# A nanobody against a CooT family nickel-binding protein

The target is a CooT family nickel-binding protein from Desulfurococcaceae: MCVVRVAVRGRDNYWRYTLYLWLLEVKSVLEHELGEPLEIAVLDGDSEYPELIVEGKVVGEGIPGEEGYLIEILKKALLRIRSSEKAE

The starting nanobody, numbered sequentially along its chain, is: QVQLVESGGGLVQAGDSLRLSCAASGLGDHVIDHGWFRQAPGREREFVASIFLLLGKTYGTDSVKGRFAISRDNAKNTMYLQMNSLKPEDTAVYYCAAFQLGEGARLGRYWGQGTQVTVSS

Predicted complex (target, then binder):
Amino acid sequence: MCVVRVAVRGRDNYWRYTLYLWLLEVKSVLEHELGEPLEIAVLDGDSEYPELIVEGKVVGEGIPGEEGYLIEILKKALLRIRSSEKAE
Amino acid sequence: QVQLVESGGGLVQAGDSLRLSCAASGLGDHVIDHGWFRQAPGREREFVASIFLLLGKTYGTDSVKGRFAISRDNAKNTMYLQMNSLKPEDTAVYYCAAFQLGEGARLGRYWGQGTQVTVSS
């Protein structure tokens, strides 16, 4: 069973918690579209605006704008990461 | 469709208290947080305090901790910000805000029109 690992890393503040809850809101939809379970973690860090981490790699910083779609950001990041790993 | 209406602002002296109210309508079932931001002239809008509806967790920016308290009356869909020990640097327009999942799974932040709080020394 492959588990997709996603994390938010930053200071313990409003912004980190907001991104974490946003991830929880999209979790089941993303799991259905990927056919894989997601594991979401919160990590402590020094940045005021959080870092979005997919499979151990930072793929974004800050809160995606209201024009952004978190699901699409995560799907594109995962595809790129997996393509890099396969090329090895 | 979402309406947030602030009230309770005014002119007060340093050390006074004020209670801001935000009446909400049109919010859906997926409201993430309900909170307050503020903007002083010539400055960027900054986060003040928020309550997350699902888990009841609250956050407040460092400059207001111990002085401001956020609460919510779920029956009235109304949120309150109790502001104690007010300082001149708290002078700003205070905006009620809500963050929720919108139509088409878009995430959006909604704003009220603002209420002026002025604290004189």

Every structure and every effect on binding described here is a computer prediction, not a measurement.

## CDR2 and the target helix carrying Y14

The first mutant is Y59V+R106M. In the nanobody's CDR2, Y59 hydrogen bonds to target D12 and lies against N13, Y14 and Y17, while R106 in CDR3 rests on target Y69. The mutant ranks worse than the parent sequence, here the starting design. It has no reliable predicted placement, so its contacts cannot be read, but valine plausibly lacks the reach to cover what tyrosine covers.

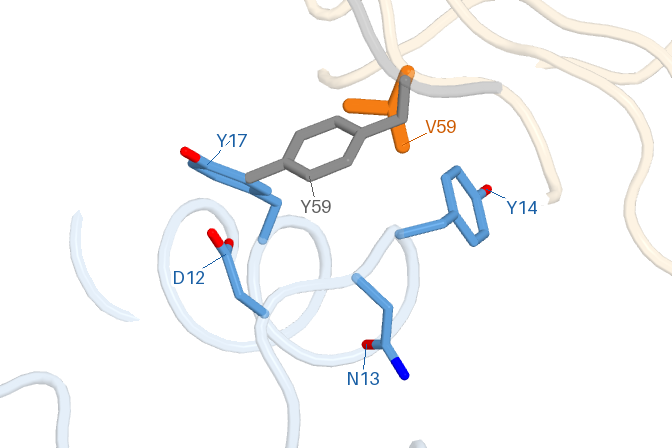
Y59V beside target D12, N13, Y14 and Y17, with the old side chain gray, the new one orange and target residues blue. Dashes in these pictures mark polar contacts in a single prediction; only those that persist from model to model count as bonds in the text.

Next comes F52P+F99L+G108L. F52 in CDR2 sits among target Y14, Y17, T18 and L21; in CDR3, F99 meets target T18 and G108 has no stable partner. This mutant underperforms in silico, and its docking is uncertain. Losing a ring from that largely hydrophobic patch could be costly, though any of the edits might be responsible.

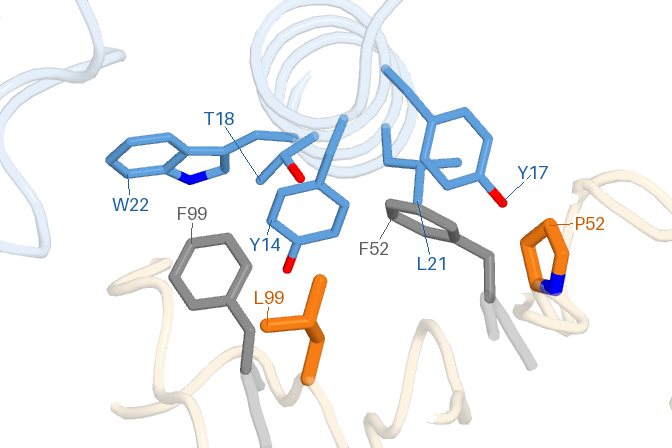
F52P and F99L with target Y14, Y17, T18, L21 and W22.

D33K+F52V+L55R changes F52 again, along with CDR1's D33, which contacts and hydrogen bonds to target Y14, and CDR2's L55, which grazes target Y17. It ranks far worse. No dependable complex emerges, but lysine cannot accept a hydrogen bond as aspartate can, and valine would fill less space than phenylalanine.

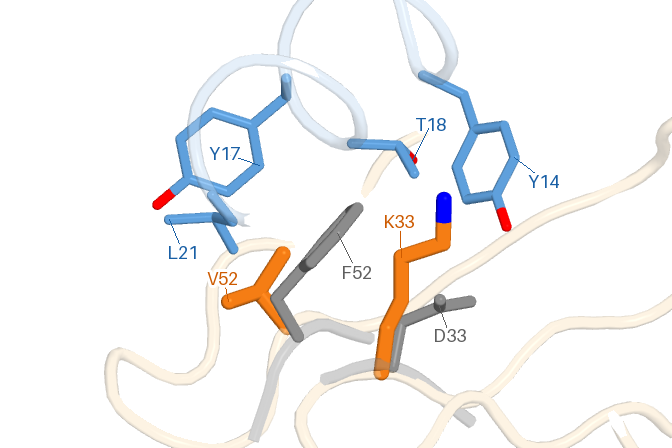
F52V and D33K, overlaid on the parent's pose, with target Y14, Y17, T18 and L21.

## Around target Y14

H30R+R109Y replaces a CDR1 histidine that brushes target E25 and a CDR3 arginine that lies against target Y14 and hydrogen bonds to it. The result is inferior by the score, with the binding mode unresolved. A rigid tyrosine may be unable to reproduce the arginine's bond.

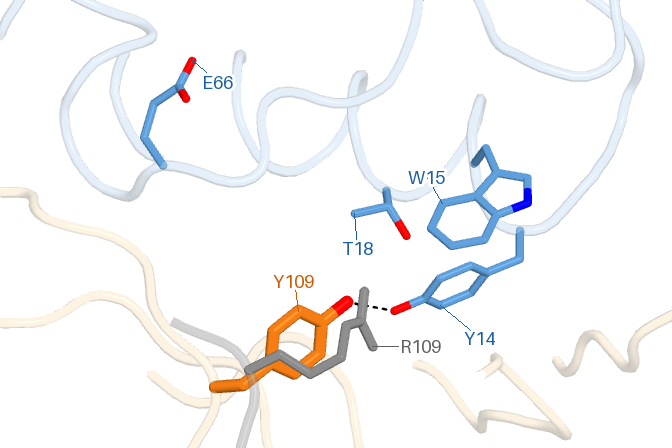
R109Y with target Y14, W15, T18 and E66.

F52W+L107A+R109H alters two neighbors of target Y14, plus L107 in CDR3, which leans on target W22. It underperforms by a wide margin and finds no convincing position. Tryptophan may crowd its site while alanine and histidine fall short of their partners, but these effects cannot be separated.

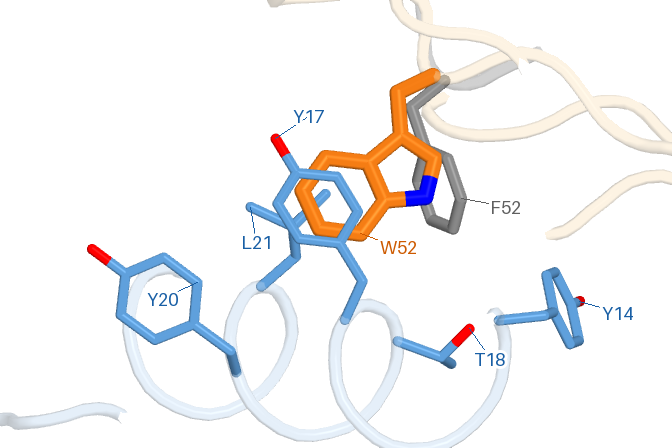
F52W, overlaid on the parent's pose, with target Y14, Y17, T18, Y20 and L21.

In D33H+F52Y+Y59T, all the original residues touch target Y14, and the two aromatics also share target Y17. The mutant ranks far worse, again without a trustworthy complex. F52Y adds only a hydroxyl, but the accompanying edits remove a carboxylate and a ring, so its own effect is unknown.

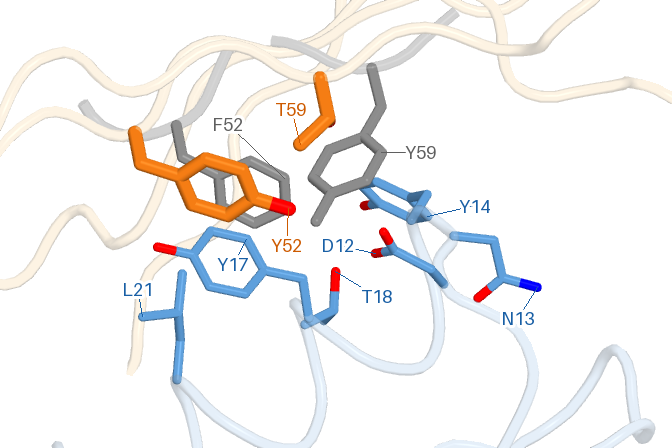
F52Y and Y59T with target D12, N13, Y14, Y17, T18 and L21.

K57R+Y59K edits two CDR2 residues that both lie against target Y17. It is far inferior by the score, and its orientation is unclear. Since position 57 keeps its charge, I suspect the lost ring at 59: lysine has length but no flat face to offer the target's tyrosines.

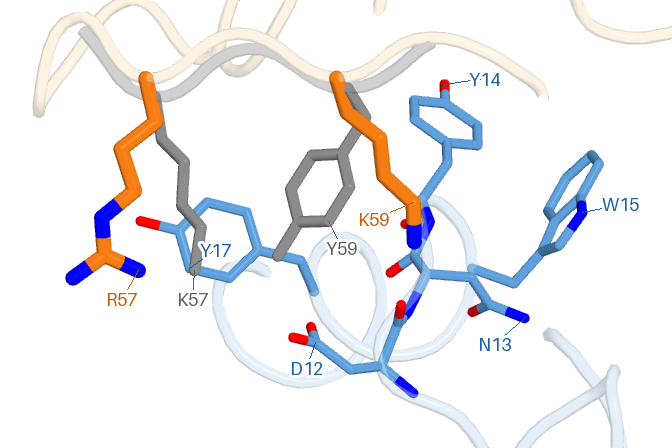
Y59K and K57R, overlaid on the parent's pose, with target D12, N13, Y14, W15 and Y17.

G104V+R109K stays within CDR3, where G104 skims target Y69 and R109 bonds to target Y14. This pair ranks much worse and yields no credible docking. Charge alone may not suffice at 109, since lysine lacks arginine's planar hydrogen-bonding group, or the branched valine may strain the loop.

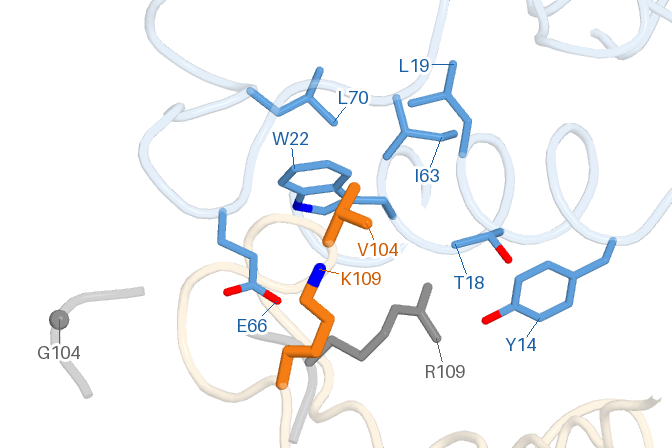
R109K and G104V, overlaid on the parent's pose, with target Y14, T18, L19, W22, I63, E66 and L70.

L55F+R109P exchanges the leucine at the edge of target Y17 and the same Y14-bound arginine. It underperforms heavily in silico, leaving the interface undefined. Proline cannot donate a hydrogen bond and restricts the backbone. Every replacement of R109 has accompanied a loss, which suggests that arginine matters here.

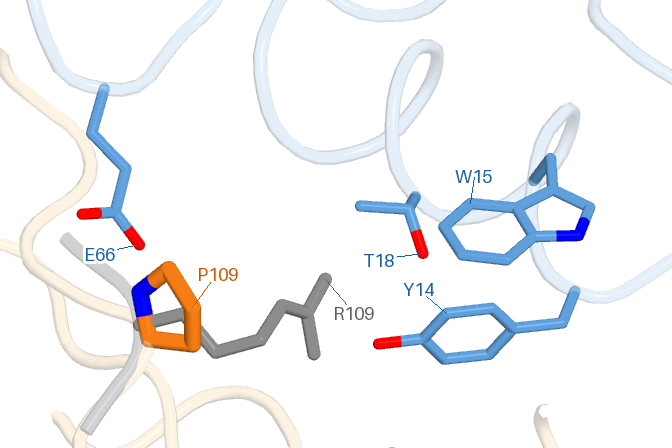
R109P, overlaid on the parent's pose, with target Y14, W15, T18 and E66.

## CDR3 and the target loop from I63 to Y69

R106Q+L107W+G108N rewrites a stretch in which R106 meets target Y69, L107 meets target W22 and G108 has no regular contact. It ranks about level with the parent sequence, which is retained. W107 keeps W22 and extends to target I63, P64, G65 and G68; Q106 only brushes E67, G68 and Y69; N108 finds no steady partner. This stretch appears tolerant, and the tryptophan's added coverage may offset the looser contact at 106.

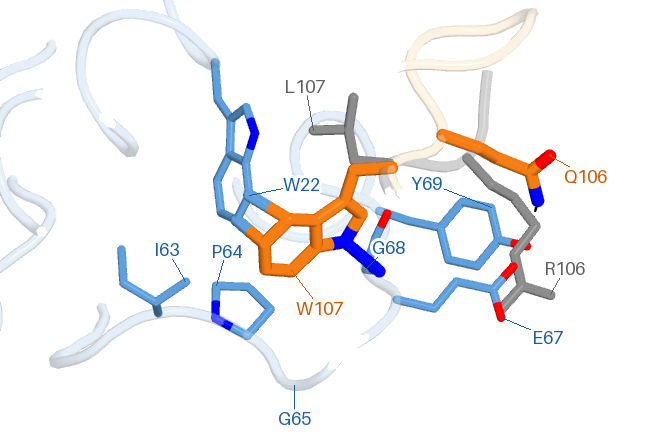
L107W and R106Q with target W22, I63, P64, G65, E67, G68 and Y69.

## The CDR2 strands

S50Y+Y59N changes the small CDR2 serine against target Y14 and the tyrosine spanning target D12, N13, Y14 and Y17. The mutant is much inferior by the score and cannot be placed with confidence. A ring at 50 may collide with Y14, while asparagine, like the other substitutes at 59, gives up aromatic surface.

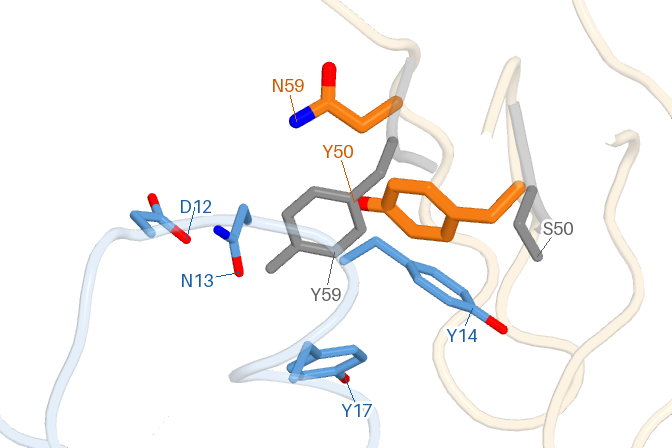
Y59N and S50Y, overlaid on the parent's pose, with target D12, N13, Y14 and Y17.

S50V+K57I puts branched hydrophobic residues where serine touches target Y14 and lysine touches target Y17. It ranks far worse, with no settled geometry. Both replacements of S50 add bulk, so space may be tight there, although K57I could equally contribute.

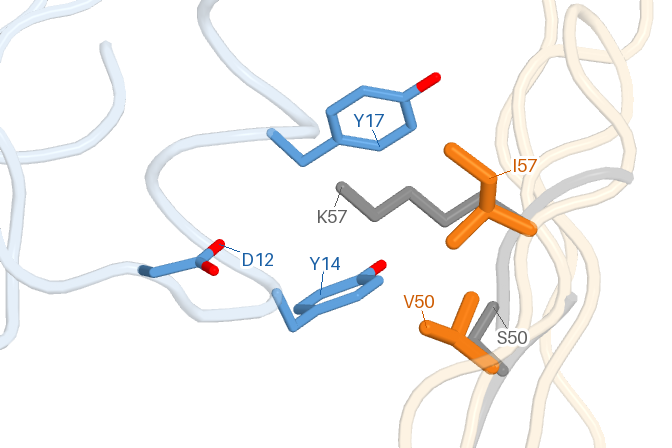
K57I and S50V, overlaid on the parent's pose, with target D12, Y14 and Y17.

F52L+L55R+F99T removes the ring nestled among target Y14, Y17, T18 and L21, the leucine near Y17 and the ring on T18. It underperforms severely, and its placement is unreliable. Smaller and larger residues at 52 have now all appeared in losing mutants, hinting at a close fit for phenylalanine, though none was tested alone.

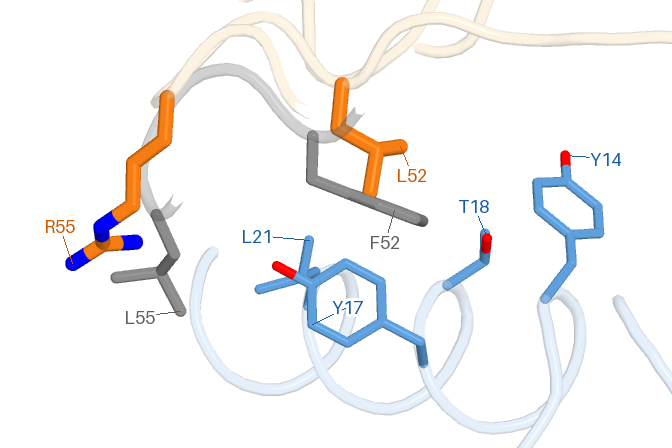
F52L and L55R with target Y14, Y17, T18 and L21.

## CDR3 along the target's helices and loop

F99L+L101I changes the ring on target T18 and a CDR3 leucine with no lasting target contact. It ranks far better and becomes the parent sequence. L99 only grazes target Y14 and T18, but I101 now lies against target W22 and E25. Isoleucine's branching, or the room freed at 99, may let CDR3 settle onto the helix. F99L also appeared in the losing F52P+F99L+G108L, so its companions evidently matter.

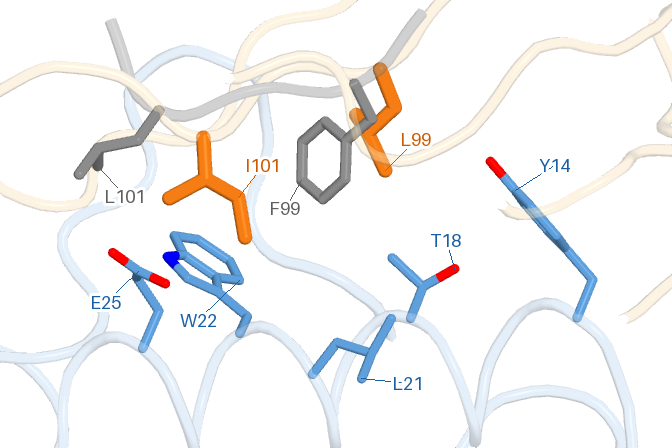
L101I and F99L with target Y14, T18, L21, W22 and E25.

On that background comes I32L+G104R. I32 in CDR1 now lightly touches target L21, and G104 lightly touches target I71. The mutant is superior by the score, and both edits are carried forward. R104 forms salt bridges with target E33 and E72 and rests on I71, although the like charge of target K75 is nearby. L32 just reaches target L21 and E25, and F52 gains contact with T18 relative to the parent sequence. The salt bridges are the likeliest explanation, as arginine's length and charge suit this acidic patch, but the edits were not separated.

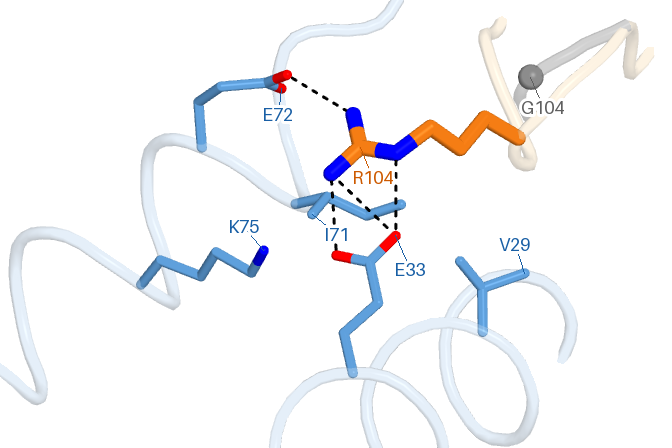
G104R with target V29, E33, I71, E72 and K75.

L55P+L99T+G108R follows. In the parent sequence, L55 has no persistent contact, L99 skims target Y14 and T18, and G108 skims target E66. The mutant outperforms it in silico, and all three edits are kept. R108 lies against target E67 and forms a salt bridge with it, whereas P55 and T99 merely brush Y17 and Y14, respectively. Nearby, R106 gains contact with target Y69, and R109 meets G65 and makes a backbone-to-backbone hydrogen bond with E66. The new charge pair may draw CDR3 against this acidic loop, though the other edits could help.

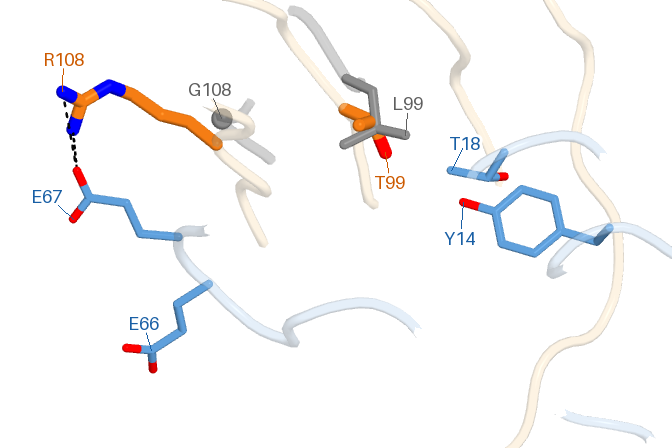
G108R and L99T with target Y14, T18, E66 and E67.

## The whole interface

The best design carries I32L+L55P+F99T+L101I+G104R+G108R relative to the start. It ranks far better than the starting nanobody, and its interface is predicted with confidence.

Its sequence is: QVQLVESGGGLVQAGDSLRLSCAASGLGDHVLDHGWFRQAPGREREFVASIFLLPGKTYGTDSVKGRFAISRDNAKNTMYLQMNSLKPEDTAVYYCAATQIGERARLRRYWGQGTQVTVSS

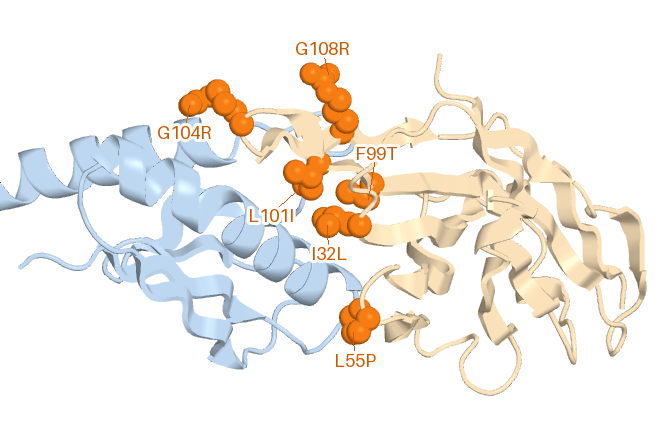
The final complex, with the target pale blue, the nanobody pale orange and side chains that differ from the start as orange spheres.

The predictions favor a binder that encloses target Y14. The nanobody's D33 and R109 hydrogen bond to it, a small S50 sits beside it, and F52 and Y59 supply rings that also cover target Y17, with K57 alongside. Framework F37 and F47 meet target Y14 and W15. Y59 no longer shows its bond to target D12 in the final model, so its ring may matter more than its hydroxyl.

Further along the helix, the models favor hydrophobic I101 and L107 against target W22, with H30 hydrogen bonding to target E25. They also favor arginines at 104, facing target E33 and E72, and at 108, facing target E67. Hydrogen bonds from the backbone of A105 to target W22, and from L107, R109 and W111 to the target loop's backbone, complete the modelled grip. Position 99 needs no ring.

The changes to avoid, by these predictions, are replacing D33, F52, Y59 or R109 and enlarging S50, with caution also at K57. Because every mutant combined edits, these warnings rest on recurring patterns rather than isolated effects.